Designing a minibinder against a heme-binding protein from Chloroflexota

The target was a Chloroflexota heme-binding protein with this sequence: MSTVTLQEAENIIEGAKVKIQELGVKMSVSVTDARGDLIAMIRTDGASWRTPFISRGKAVSSACFGVPSGELEDRSRWPVFQAFTVLQDGHFIMHQGALPIYKDGEIAGAVGASGGTSEEDEDVSRAGLQNAGLQSC

The starting binder, 65 residues long, was: QQLRPDGSPDYEYPAQYIKQLLRFAESDPDTRRELRAAIAIAASYGLLPPELANDPDIRRVLAQQ

Predicted structure:
């Protein structure tokens, strides 16, 4: 079963850090494996204390649903998705900023970011994947 | 209940979540418990696709305790 490795997670984080610097923002970035379990996280200096939790929750959402976390926003208030969120003990954060990672057509993990605008968060996640040579959906 | 424009249930994301859980549920009791609950939740809202409701791999995995 393909999953994101620690080395790949480190490469994602390095690409994310470059993009964070280019944007001039303060963020947290989380990378998960195929199950949605955390592999690695950074919080840049000055990023809000909530951003680690939010970046992880976005990444968990993308790993479990297989889509960018922004695609879940319209559904996040539906009772079924609220119930799924309770089932996950509140670890789903269905807001833009995370991307799923695919290997050979299967979900291998996710990367999520929090601290900028929604678009900046997703751009940071995408730059991380580009630096690691990994594909999203 | 949320529907697609053609009036059919919007199964896409509940189905994807259940399929993802299934990948890990055989070897992980916590994930198996989550899979069972996710199926029950989806079914209670009319969002469990028929092919998953009758999936033999799901039945086999959930027969484990």
């Amino acid at each position: 079963m393909s999953t994101v490795t620690l080395q790949e997670a480190e490469n994602i984080i390095e690409g994310a850090k470059v993009k964070i610097q280019e944007l001039g923002v303060k963020m947290s970035v989380s990378v998960t494996d195929a199950r949605g379990d955390l592999i690695a996280m950074i919080r840049t200096d000055g990023a809000s204390w909530r951003t680690p939790f939010i970046s992880r929750g976005k990444a968990v959402s993308s790993a479990c649903f297989g889509v960018p976390s922004g695609e879940l926003e319209d559904r996040s208030r539906w009772p079924v998705f609220q119930a799924f969120t309770v089932l996950q003990d509140g670890h789903f954060i269905m807001h833009q900023g995370a991307l799923p990672i695919y290997k050979d057509g299967e979900i291998a993990g996710a990367v999520g970011a929090s601290g900028g605008t929604s678009e900046e968060d997703e751009d940071v996640s995408r730059a991380g994947l580009q630096n690691a040579g990994l594909q999203s959906c | 209940q949320q529907l697609r424009p053609d009036g059919s249930p919007d199964y896409e994301y509940p189905a994807q979540y259940i399929k993802q859980l299934l990948r890990f549920a055989e070897s992980d009791p916590d994930t198996r418990r989550e899979l069972r609950a996710a199926i029950a939740i989806a079914a209670s809202y009319g969002l469990l696709p028929p092919e998953l409701a009758n999936d033999p791999d799901i039945r086999r995995v959930l027969a484990q305790q």

The site on the target combined a hydrophobic surface, including Phe65, Trp78, Val80, Phe81 and Phe84, with the charged residues Arg35, Glu71, Arg75 and Glu106. The binder met it with two helices and their flanking loops. Every structure and outcome here came from computation, with nothing measured. Each variant was built on and compared with the best design so far, called the reference. Throughout, mutated residues are the binder's, and the residues they touch are the target's.

The first variant combined Phe24Tyr and Tyr45Asp. Phe24, in helix 1, lay against Met1, Ala34 and Arg35, while Tyr45, in helix 2, covered Pro79 and Val80. The variant was predicted to bind far more weakly and could not be placed reliably. A carboxylate probably suited that nonpolar patch poorly, though the added hydroxyl at 24 may also have hurt.

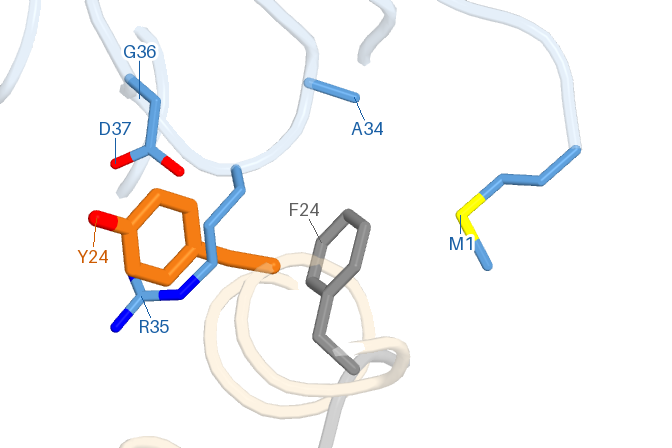
Phe24Tyr overlaid on the earlier pose near target Met1, Ala34 and Arg35, with the old side chain gray, the new one orange and the target blue. These views use one predicted model apiece and draw its polar contacts as dashes; the description keeps to bonds found in a majority of the models.

Next came Gln1Ser, Gln2Asp, Thr31Ala and Leu47Asn. In the loops, Gln1 had no stable partner, Gln2 touched Trp78 and Leu47 touched Val80; in helix 2, Thr31 hydrogen-bonded to Arg35. The modelled interface improved, and this became the reference. Ala31 gave up its hydrogen bond and Asn47 stayed on Val80, but Asp2 now spanned Trp78, Pro79 and Val80 and bonded to the Val80 backbone. Aspartate is a good acceptor for backbone amides, which may have helped, although no mutation was tested alone.

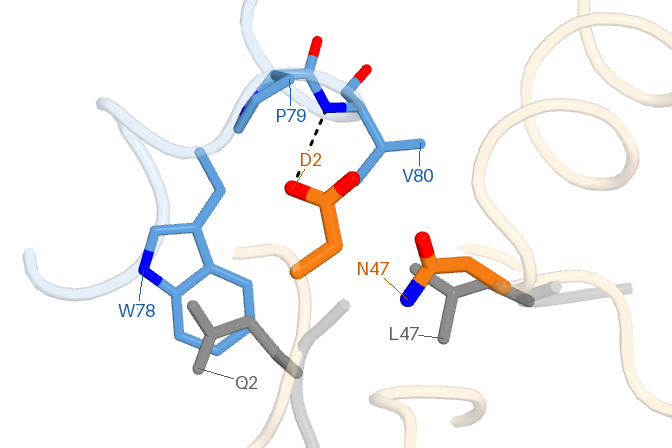
Gln2Asp and Leu47Asn beside target Trp78, Pro79 and Val80.

Gln20Met and Ala31Glu followed. Gln20, in helix 1, hydrogen-bonded to the Ala34 backbone and rested on Ile107, whereas Ala31 only grazed Arg35. The pair was predicted to weaken binding greatly, and no dependable pose emerged. One plausible cause was that methionine could not replace the amide's hydrogen bond.

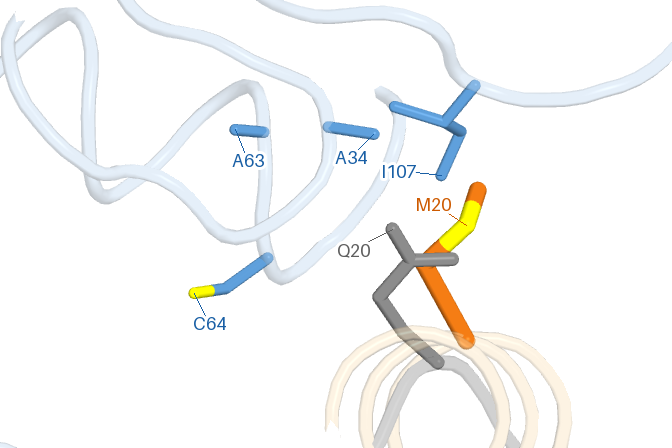
Gln20Met overlaid on the earlier pose, with target Ala34, Cys64 and Ile107.

Asp2Glu lengthened the residue bonded to Val80, and Tyr13Gln accompanied it. Tyr13, in helix 1, nestled among Phe65, Val67, Leu72, Arg75 and Phe81 and hydrogen-bonded to Glu71. This was a much poorer predicted binder, with an uncertain position on the target. Losing so well enclosed a ring seemed the likelier cause.

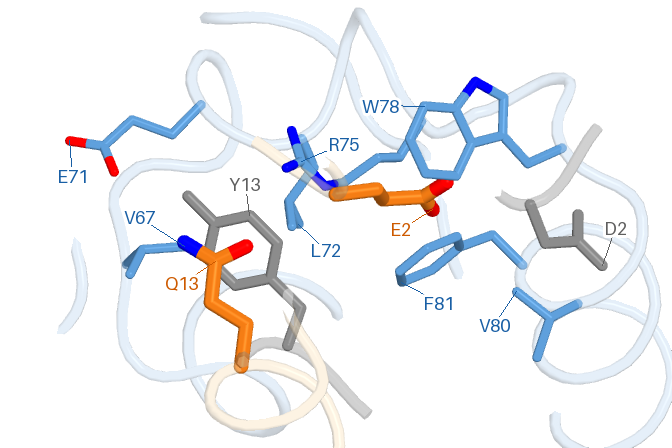
Tyr13Gln and Asp2Glu overlaid on the earlier pose, with target Glu71, Arg75, Val80 and Phe81.

Leu3Phe, at a loop residue that brushed Trp78, was paired with Phe24Ser, at the ring lying on Met1, Ala34 and Arg35. The modelled interface deteriorated sharply, leaving no trustworthy arrangement. Serine was probably too small to replace the ring's packing.

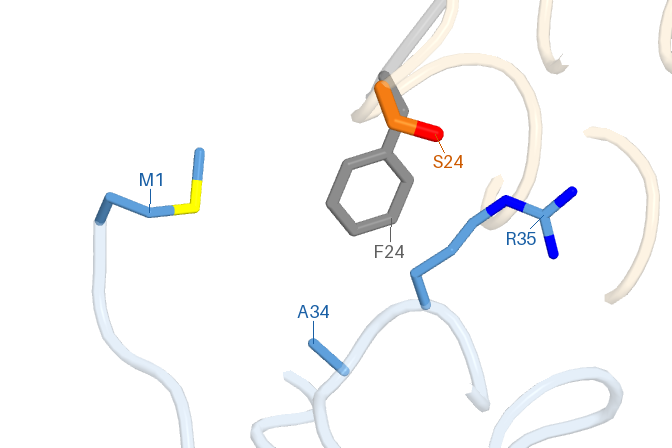
Phe24Ser beside target Met1, Ala34 and Arg35.

Tyr13Asp changed the enclosed tyrosine, and Pro14Ile its neighbour, which sat on Phe81 and Phe84. The variant was predicted to bind more weakly. Asp13 formed a salt bridge with Arg75 and kept Phe81 but lost its other partners, while Ile14 added Val80 and the binder's Asp2 let go of it. A salt bridge apparently could not compensate for the ring.

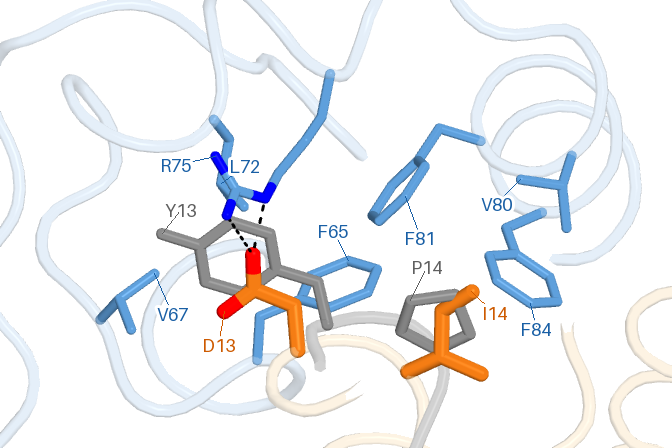
Tyr13Asp and Pro14Ile among target Phe65, Arg75, Val80, Phe81 and Phe84.

Asp2Tyr and Tyr13Val then replaced the aspartate bonded to Val80 and the tyrosine bonded to Glu71. Predicted binding was far weaker, and the binder found no convincing placement. Valine is hydrophobic but lacks tyrosine's reach and polar tip, which may explain part of the loss.

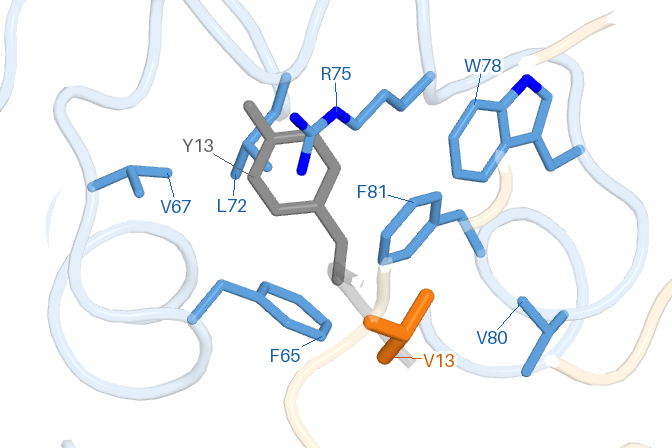
Tyr13Val among target Phe65, Val67, Leu72, Arg75 and Phe81.

The next variant carried Ala37Gly and Asn47His. Ala37, in helix 2, touched Leu87, and Asn47 touched Val80. It was predicted to bind more tightly and became the reference. His47 reached Trp78 as well as Val80, and the backbone of binder Ser1 hydrogen-bonded to Trp78. Gly37 kept little contact with Leu87, and binder Asp2 and Tyr17 lost their hydrogen bonds to Val80 and Gln88. Better coverage of Trp78 may have outweighed those losses.

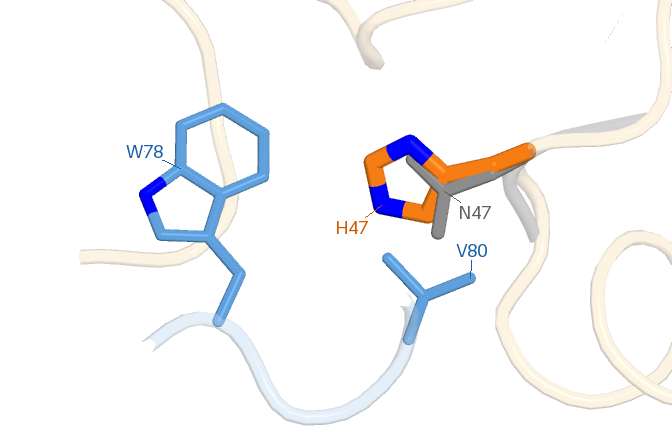
Asn47His beside target Trp78 and Val80.

Ser1Pro, Asp2Gln, Tyr13Phe and Ala31Ser came together. Ser1 and Asp2 engaged Trp78, Tyr13 offered its hydroxyl to Glu71, and Ala31 skimmed Arg35. The result was a far poorer predicted binder whose contacts could not be assigned. Phenylalanine cannot make the Glu71 bond, but the altered loop could equally have been responsible.

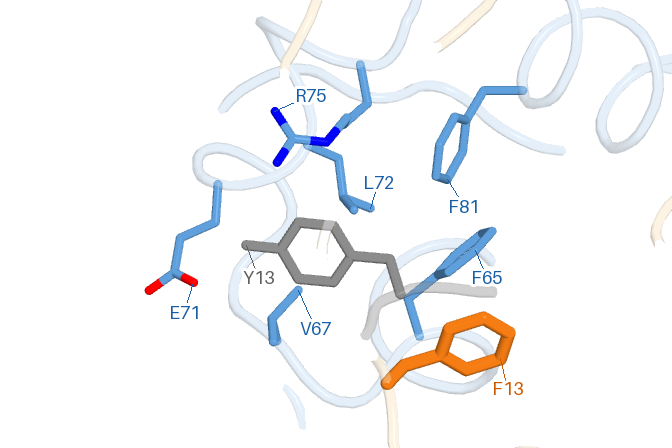
Tyr13Phe overlaid on the earlier pose, with target Phe65, Glu71, Arg75 and Phe81.

Asp2Gly and Arg23Gly each removed a side chain. Asp2 lay on Trp78 and Pro79; Arg23, in helix 1, touched Met1, formed a salt bridge with Glu106 and hydrogen-bonded to the Ile107 backbone. The modelled interface deteriorated. Both glycines made only glancing contact, and although binder Gln20 found a new bond to the Arg35 backbone, this apparently did not make up the difference.

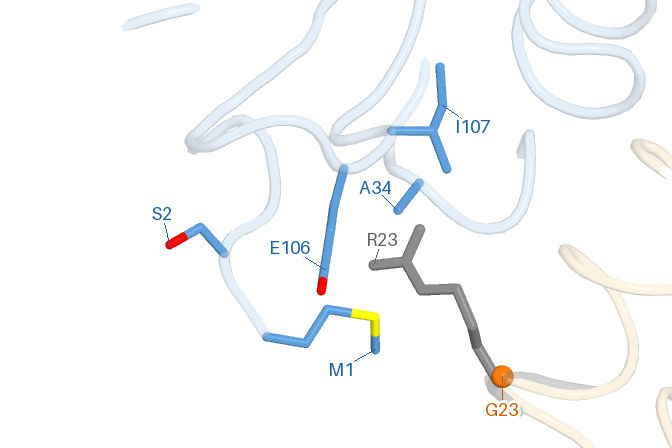
Arg23Gly near target Met1, Glu106 and Ile107.

Arg23Phe replaced the same salt-bridging arginine, alongside Asp28Trp at a loop position that scarcely reached Arg35. These were predicted to weaken binding severely. Phe23 held only Met1, which binder Phe24 no longer touched, and Trp28 found no lasting partner. The arginine's charge and hydrogen bonding therefore seemed to matter more than its bulk.

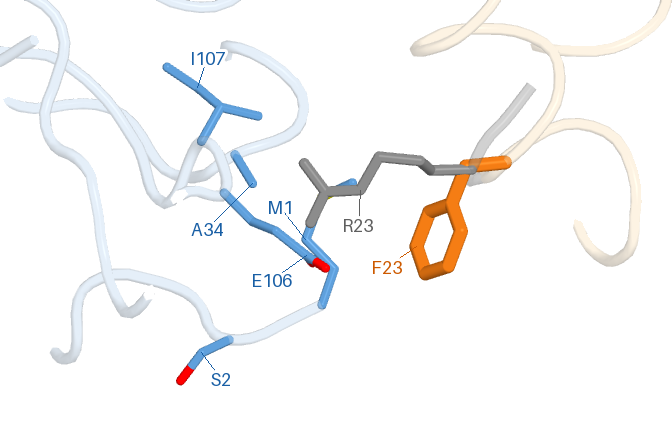
Arg23Phe near target Met1, Glu106 and Ile107.

Pro14Ile, over Phe81 and Phe84, was next combined with Tyr45His, over Pro79 and Val80. Predicted binding was essentially unchanged, and the reference stayed. Ile14 added Val80 and His45 kept both of the tyrosine's partners, while binder Tyr13 lost Phe65. Another ring seemed acceptable at 45, and the earlier loss with Tyr13Asp and Pro14Ile now pointed toward the aspartate.

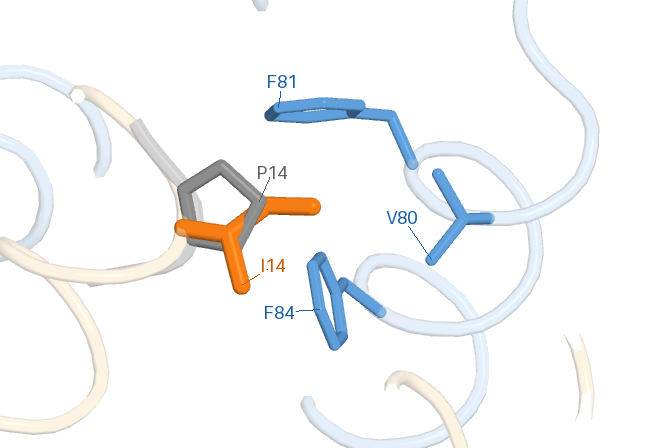
Pro14Ile against target Val80, Phe81 and Phe84.

Leu3Arg, at the fringe of Trp78, was then tried with the same Pro14Ile mutation. The modelled interface neither improved nor deteriorated appreciably, so neither was kept. Arg3 remained peripheral, and Ile14 again gained Val80 as binder Tyr13 lost Phe65, perhaps an even trade.

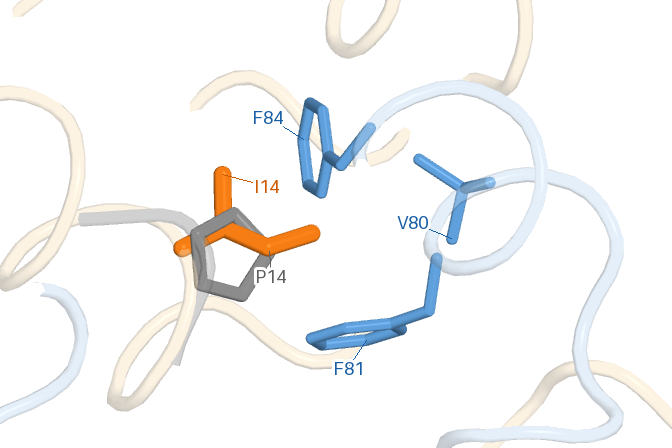
Pro14Ile with target Val80, Phe81 and Phe84.

Arg4Lys and Gln16Arg followed. Arg4, in the opening loop, sat near the like-charged Arg75, and Gln16, in helix 1, touched Phe65. This was a better predicted binder and became the reference. Lys4 only brushed Arg75 and Trp78, Arg16 stretched across Phe65 and Val67, and binder Gln20 gained Cys64. Reduced repulsion, extra packing by arginine's long chain, or both could account for the gain.

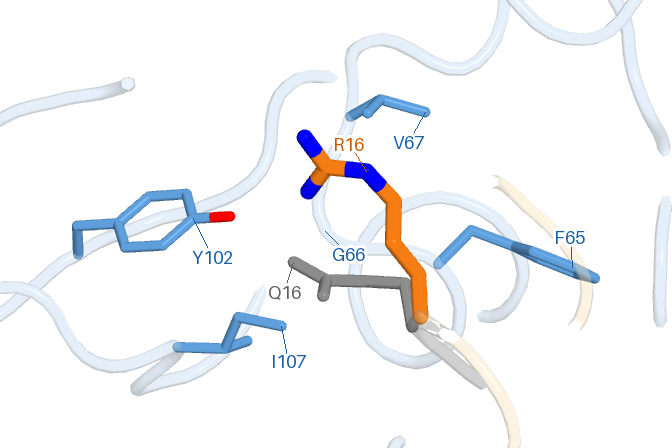
Gln16Arg near target Phe65, Gly66 and Val67.

Another variant combined Lys4Asp, Asp10Leu, Pro14Val and Arg23Phe. Lys4 was marginal and Pro14 lay on Phe81 and Phe84, while the loop residue Asp10 formed a salt bridge with Arg75, as Arg23 did with Glu106. It was predicted to bind much more weakly. Leu10 touched Trp78 and Phe81, Val14 kept the proline's partners, Phe23 held only Met1, and Asp4 had no consistent contact. Hydrophobic packing seemed a poor substitute for the salt bridges.

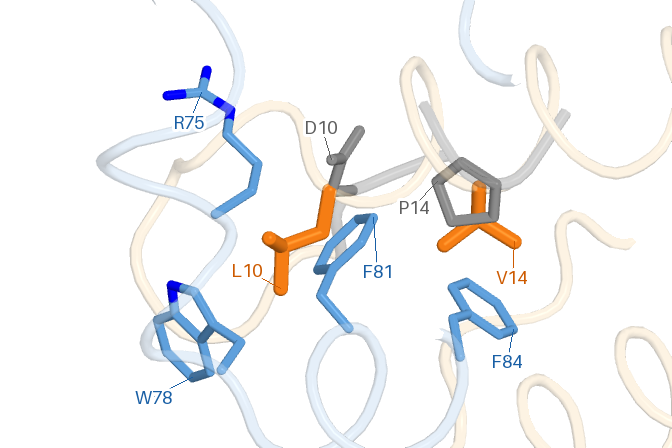
Asp10Leu and Pro14Val beside target Arg75, Trp78, Phe81 and Phe84.

Tyr13His and Tyr45Phe exchanged the rings facing Glu71 and the Pro79 and Val80 patch, respectively. Predicted binding held about level, and the reference was retained. His13 preserved most of the packing and the Glu71 hydrogen bond, Phe45 covered the same patch, and binder Arg16 gained a bond to the Gly66 backbone. This suggested that position 13 favored a ring able to hydrogen-bond, whereas the hydroxyl at 45 was dispensable.

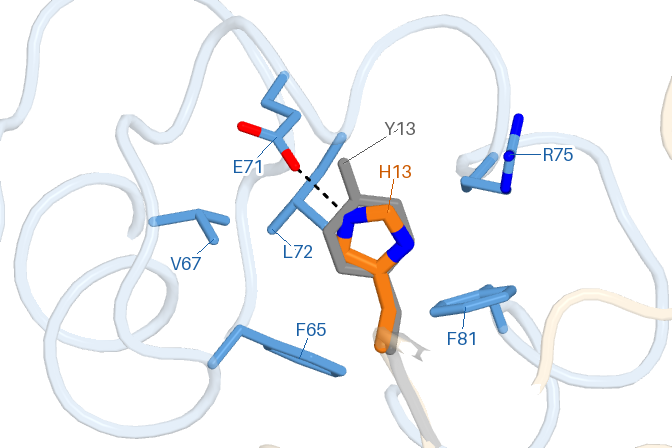
Tyr13His among target Phe65, Val67, Glu71, Leu72 and Phe81.

Arg16Gln and His47Asn restored earlier residues where Arg16 touched Phe65 and Val67 and His47 touched Trp78 and Val80. The pair was predicted to weaken binding. Gln16 traded Val67 for Ile107, Asn47 lost Trp78, and binder Gln20 lost Cys64. At least one of the larger side chains had probably been contributing.

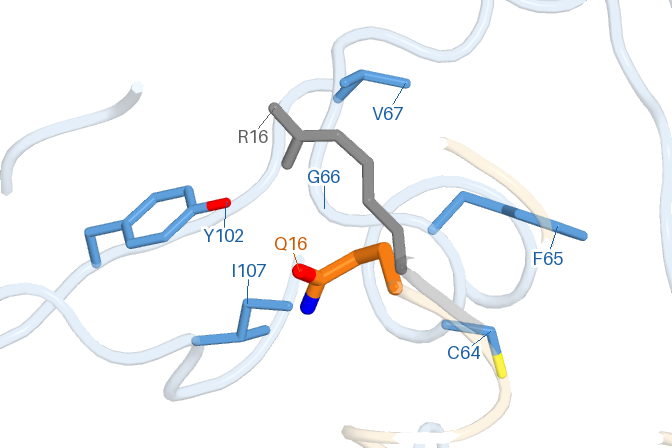
Arg16Gln near target Cys64, Phe65, Val67 and Ile107.

The best design overall was thus the variant that introduced Arg4Lys and Gln16Arg. It also carried Gln1Ser, Gln2Asp, Thr31Ala, Ala37Gly and histidine in place of Leu47. Its interface was confidently modelled, and it was predicted to bind far more tightly than the start. Its sequence was: SDLKPDGSPDYEYPARYIKQLLRFAESDPDARRELRGAIAIAASYGHLPPELANDPDIRRVLAQQ

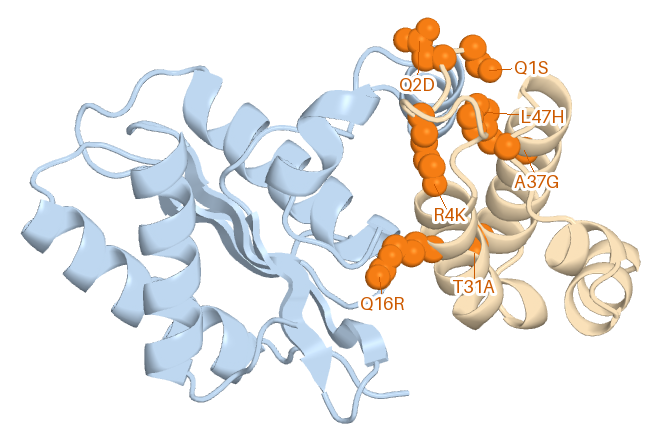
The final complex, with the target pale blue, the binder pale orange and side chains that differ from the start as orange spheres.

The predictions favored a binder whose first helix carried much of the interface. That meant a hydrogen-bonding ring, tyrosine or histidine, at 13, a nonpolar residue at 14, glutamine at 20 and phenylalanine at 24. Binder Tyr17 and Ile41 added packing, and Asp30 and Glu34 paired with target Arg35, though these were never varied. Complementary charges were also favored, with binder Asp10 facing target Arg75 and binder Arg23 facing target Glu106.

Around that core, the predictions favored arginine at 16, a ring at 45 and histidine at 47, with lysine perhaps preferable to arginine at 4. They argued against removing the rings at 13, 24 or 45, and against trading salt bridges or the amide at 20 for hydrophobic bulk. Because mutations always came in groups, each of these preferences remained an inference.